# Shaping a helical minibinder against a streptococcal DUF5082 protein

The starting design is a 79-residue, three-helix minibinder modelled against a largely helical DUF5082 domain-containing protein from Streptococcus. Every structure and outcome here is computed, so even plausible effects on binding remain unmeasured.

Target sequence: MGKIVDNEIYAQNARNCQINGDQKKQEADNAGAKIERLNAAKKILEEQLVLLNGKIDGAEKFFNGSAGDWKGDLKNECKFHFERGIKNLSEMENNYQDTLKNINGELVKLKASQIDLLGAAQSFWDQAQSWWNSIQ

Starting binder: DEEEEREEEDFDDADDFEDFWGGLFFASGPLKGWVAQLINDDDPFDVSDLRNIAQRLKQMVDFFIDYMKMILEAAMEEE

The binder's long helix 3 runs along the target from Ala40 and Ile44, past Leu52 and Met92, to an aromatic patch around Phe62 and Trp70. Helix 1 lies against the target's His81 to Tyr96 stretch, and helix 2 covers target Leu38 and Ile103. Salt bridges join binder Glu18 to target Arg84 and binder Asp62 to target Lys55.

All substitutions are in the binder, and each mutant is built on and compared with the incumbent, the best design so far.

## The flanks of the interface

With D42S and L72F, predicted binding is essentially unchanged. Loop position 42 has no steady partner with either side chain. Phe72 occupies much the same aromatic patch as leucine, keeping target Phe62, Phe63, Ala67 and Trp70 while trading Cys78 for Ser66. The ring fits without evident benefit, and the starting design stays.

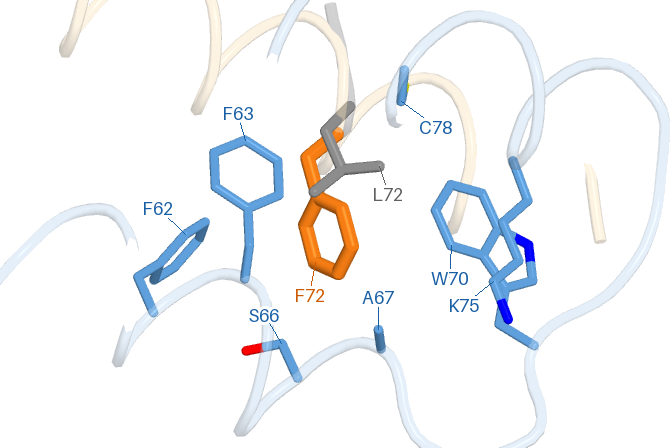
L72F beside target Phe62, Phe63 and Trp70, with the old side chain gray, the new one orange and target residues blue. These views use one predicted model apiece and draw its polar contacts as dashes; the text goes by what most predictions agree on, which may be fewer bonds.

The L38P and E78P mutant ranks worse and cannot be placed confidently on the target. In the incumbent, binder Leu38 rests on the target's own Leu38, and binder Glu78 grazes target Leu74. Both prolines fall in helices, where the missing backbone NH probably disturbs the fold.

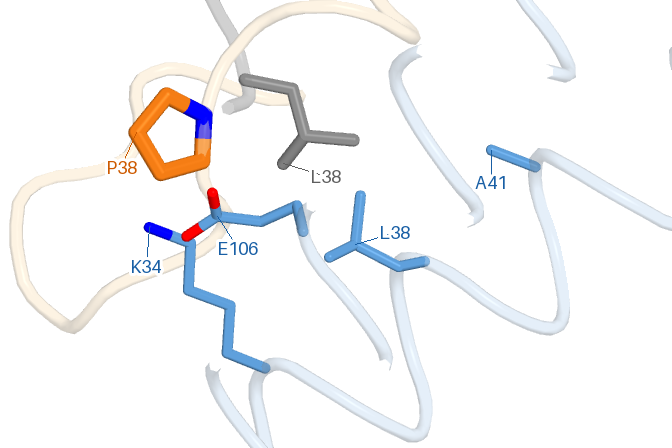
L38P laid onto the earlier design's pose, near target Lys34, Leu38 and Ala41.

F17T with L50K is predicted to bind more weakly, again without a reliable binding mode. Binder Phe17 normally covers target His81, while Leu50 sits against target Ala41 and Ile44. Shrinking the ring and bringing a charge to a nonpolar patch could each be costly.

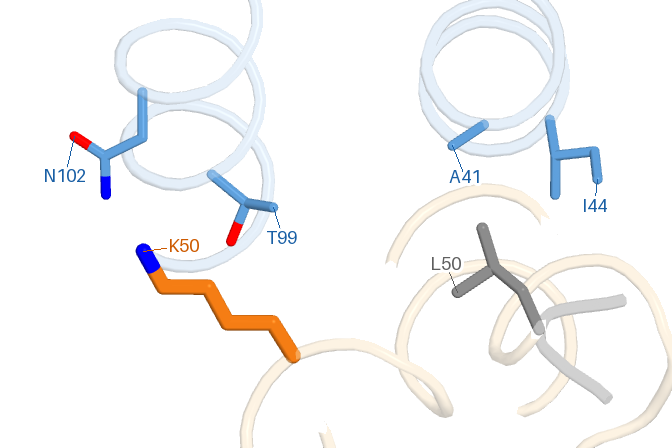
L50K laid onto the earlier design's pose, near target Ala41 and Ile44.

## The middle of helix 3 and beyond

Combining V61M, I65Y and A75Y leaves predicted binding about level. Met61 keeps target Leu52 but gives up valine's contacts with Lys55 and Leu89. Tyr65 adds target Gly58 to Lys55 and Ala59, and Tyr75 stays on target Trp70 while exchanging Leu74 for Cys78. The extra bulk seems mainly to redistribute the packing, and none is retained.

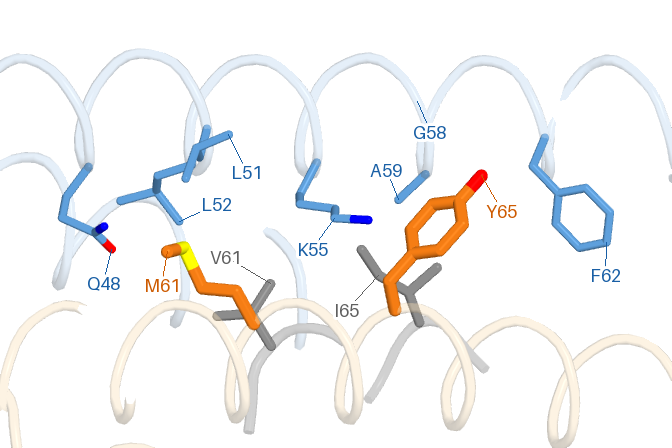
V61M and I65Y among target Leu52, Lys55, Gly58 and Ala59.

For I39Y plus V61Q, the predicted effect is negative, and the modelled placement becomes uncertain. The incumbent's Ile39 nestles against target Asn102, Ile103 and Glu106, with a backbone hydrogen bond to Lys34, and tyrosine may crowd this site. Gln61 would put an amide between target Leu52 and Leu89, plausibly a poorer match than nonpolar valine or methionine.

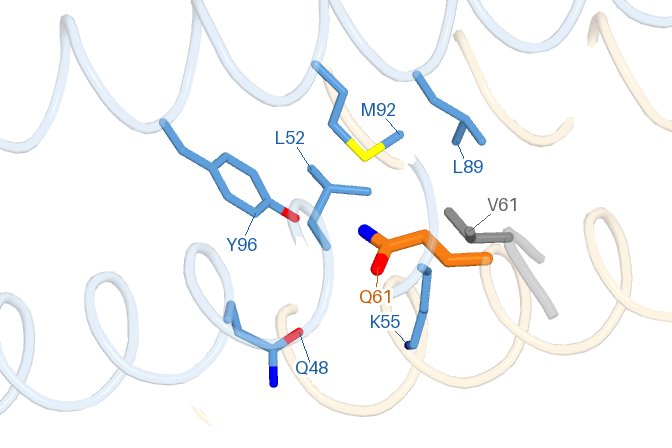
V61Q with target Leu52, Lys55 and Leu89.

L57V and I71V together rank about the same as the incumbent, which stays. The shorter Val57 holds target Met92 but no longer reaches Tyr96, and position 71 only brushes target Cys78 either way. Modest trimming appears tolerable here.

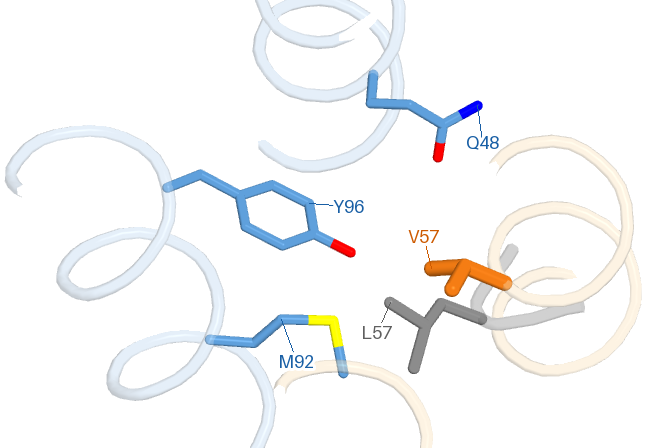
L57V near target Met92 and Tyr96.

## Helix 3 and the loops

With D15F and L72I, predicted binding is greatly improved. Loop residue 15 has no lasting target contact before or after. Ile72 keeps target Phe62, Phe63, Trp70 and Cys78 and loses Ala67. Binder Phe25 gains target Asn88, but it also does so in the neutral L72F mutant. The contacts do not explain so large a gain, and neither substitution can be credited alone. Both enter the new incumbent.

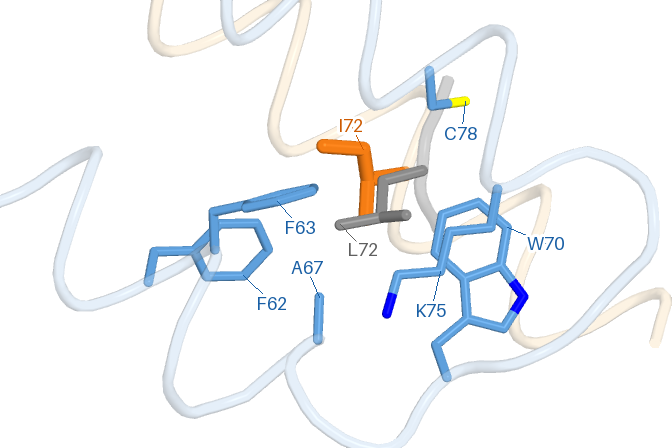
L72I among target Phe62, Phe63, Trp70 and Cys78.

F45D paired with L57G is expected to hurt. Loop position 45 only skims target Arg37, and aspartate forms no salt bridge there. Gly57 all but loses target Met92, which both leucine and valine cover. Lost packing and glycine's poor helix propensity are likely contributors, and the pair is dropped.

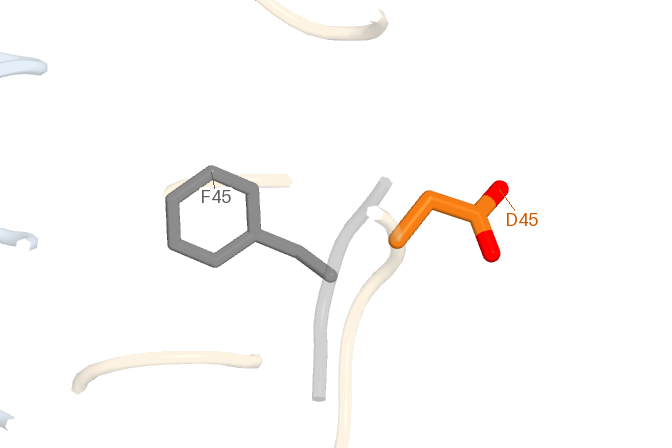
F45D, with the old binder laid onto the new pose and no target residue close enough to draw.

The K58N, E73D and E79R mutant shows no clear change in predicted binding and is set aside. Asn58 replaces packing on target Leu51 with a hydrogen bond to Gln48, while the shorter Asp73 draws back from target Phe62. Arg79 loses glutamate's hydrogen bonds to target Trp70 and the Gly72 backbone. Either these peripheral contacts matter little or the changes offset one another.

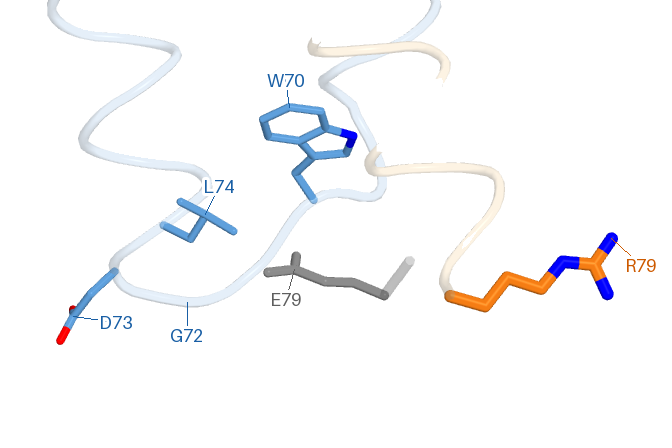
E79R beside target Trp70 and Gly72.

A54L with E73K is predicted to bind more tightly. Where Ala54 meets only target Gln48, leucine also reaches Leu45 and Tyr96, suggesting that it fills spare hydrophobic space. Lys73 lies on target Phe62 as glutamate did, presumably through its aliphatic stem. Binder Lys58 and Asp62 also pack against target Lys55, though this brings the lysines' like charges close. Leu54 offers the clearer explanation but is not tested alone, and both substitutions carry forward.

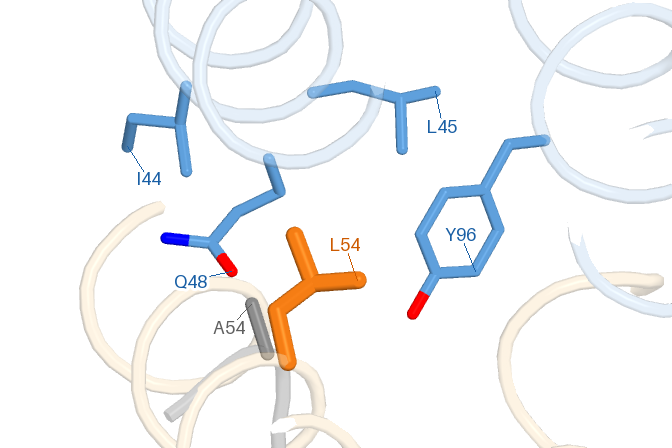
A54L with target Leu45, Gln48 and Tyr96.

Adding V47I and A75I has a roughly neutral predicted effect, so neither is kept. Ile47 retains target Ala40 and swaps Arg37 for Ala41 and Ile44. Ile75 extends from target Trp70 and Leu74 to Lys75 and Cys78, but neighbouring binder Met76 loses target Ala67 and Trp70. Packing gained at one position may be paid for at the next.

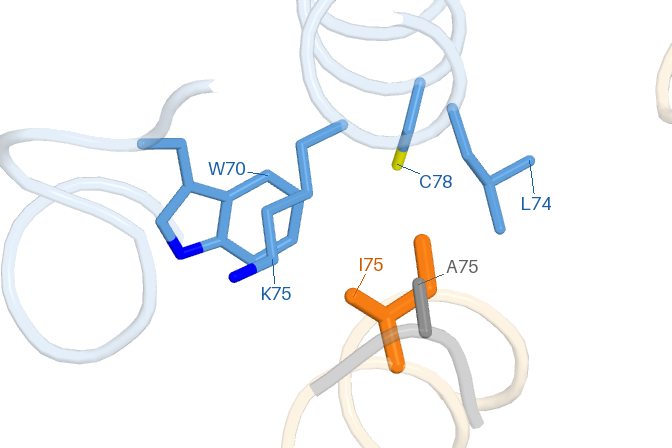
A75I against target Trp70, Leu74, Lys75 and Cys78.

## Helices 1 and 2 and the end of helix 3

V35F with the reversion K73E ranks worse. Phe35 keeps target Asn102 and Ile103 but loses valine's contact with Glu106, and position 73 stays on target Phe62. Binder Phe25 also comes away from target Asn88 and Glu91. The large ring may shift the neighbouring helices, although the charge reversal could contribute too.

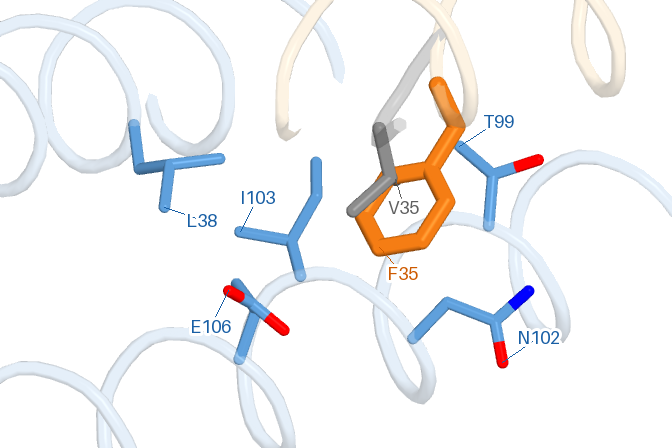
V35F near target Asn102, Ile103 and Glu106.

Predicted binding is reduced by F17Y with M76I. Tyr17 leaves target His81 to lie on Arg84 and hydrogen-bond to the Gly85 backbone. Ile76 keeps target Ala67 and Trp70 but lacks methionine's reach to Ser66. A branched side chain may suit this edge less well than a flexible one, and the incumbent stands.

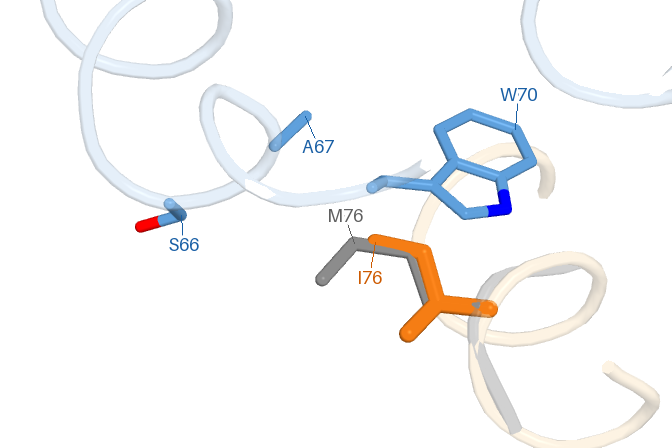
M76I beside target Ser66, Ala67 and Trp70.

The combination of F17Y, L24V and L38R is expected to help. This time Tyr17 stays on target His81, so its placement seems to depend on context. Val24 retreats from target Met92, and Arg38 gives up leucine's packing on target Leu38 and its backbone hydrogen bond to Arg37. Meanwhile, binder Phe45 settles onto those same target residues and binder Leu31 gains target Thr99, although binder Asp41 loses a salt bridge to target Lys34. Any benefit may therefore come from indirect repacking. All three substitutions join the incumbent.

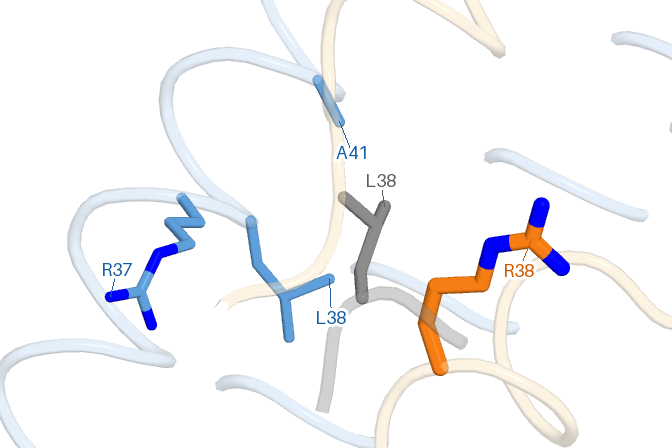
L38R near target Arg37, Leu38 and Ala41.

D12A, M68F and E78L together are predicted to bind much more weakly. Loop position 12 remains out of contact, and Leu78 loses glutamate's faint touch on target Leu74. Phe68 adds target Cys78 to methionine's partners, His81 and Phe82, while binder Phe45 slips off target Leu38. A rigid ring might strain the fit, or removing two acidic residues might matter, but the contacts do not account for the size of the drop.

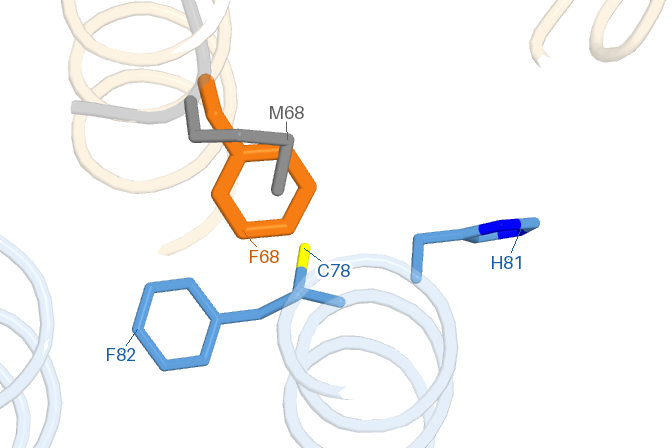
M68F against target Cys78, His81 and Phe82.

For G22I, A36N and I71M, the predicted effect is strongly negative. Position 22 stays clear of the target, and Met71 loses isoleucine's slight contact with target Cys78. Asn36 hydrogen-bonds to target Asn102, where alanine had no partner, and binder Ser28 and Lys32 gain polar links to target Asn95 and Asp98. However, binder Leu31, Trp34 and Val35 lose target Thr99, Ala41 and Asn102, respectively, with Val35 picking up Thr99. The new polar bonds may be poor compensation for disturbed packing.

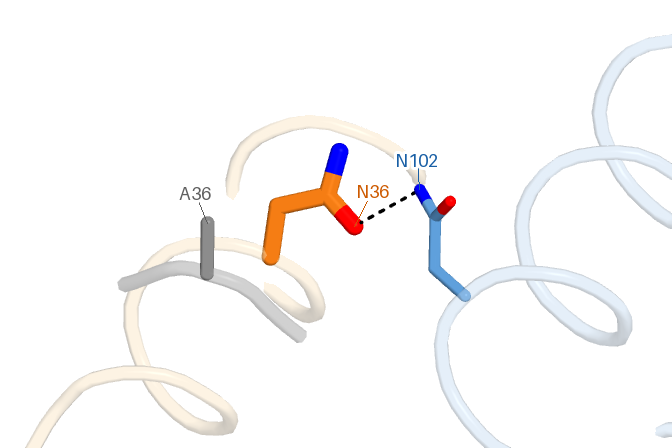
A36N beside target Asn102.

## What the target favors

The best design carries D15F, F17Y, L24V, L38R, A54L, L72I and E73K. It ranks far better than the start and has a confidently predicted interface.

Final binder: DEEEEREEEDFDDAFDYEDFWGGVFFASGPLKGWVAQRINDDDPFDVSDLRNILQRLKQMVDFFIDYMKMIIKAAMEEE

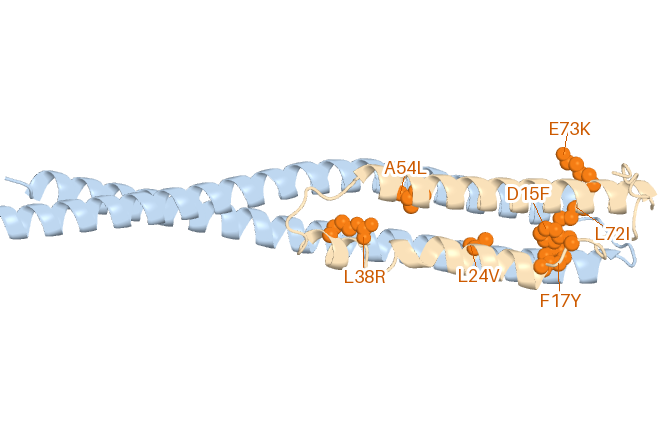
The final complex, with the target pale blue, the binder pale orange and the side chains that differ from the start as orange spheres.

The predictions favor a long, mostly aliphatic face on helix 3. Binder Leu50 covers target Ala41, Leu54 reaches target Leu45 and Tyr96, and Leu57 and Val61 meet target Met92, with Val61 also on Leu52 and Leu89. Further along, binder Met68, Ile72 and Met76 cover the target's aromatic end, including Phe62, Trp70 and Phe82.

On the flanks, the favored design has aromatics at binder positions 17, 21 and 25 against target His81 and Asn88, and branched aliphatics at 35 and 39 near target Ile103 and Glu106. Acidic binder residues at 18 and 62 pair with target Arg84 and Lys55, though neither salt bridge is tested directly.

Because substitutions come in groups, the cautions are inferences. The predictions argue against proline in the helices, glycine at binder position 57, charged or polar side chains at 50 and 61, and large rings at 35, 39 and 68. They favor preserving the hydrophobic fit over adding bulk or hydrogen bonds at its expense.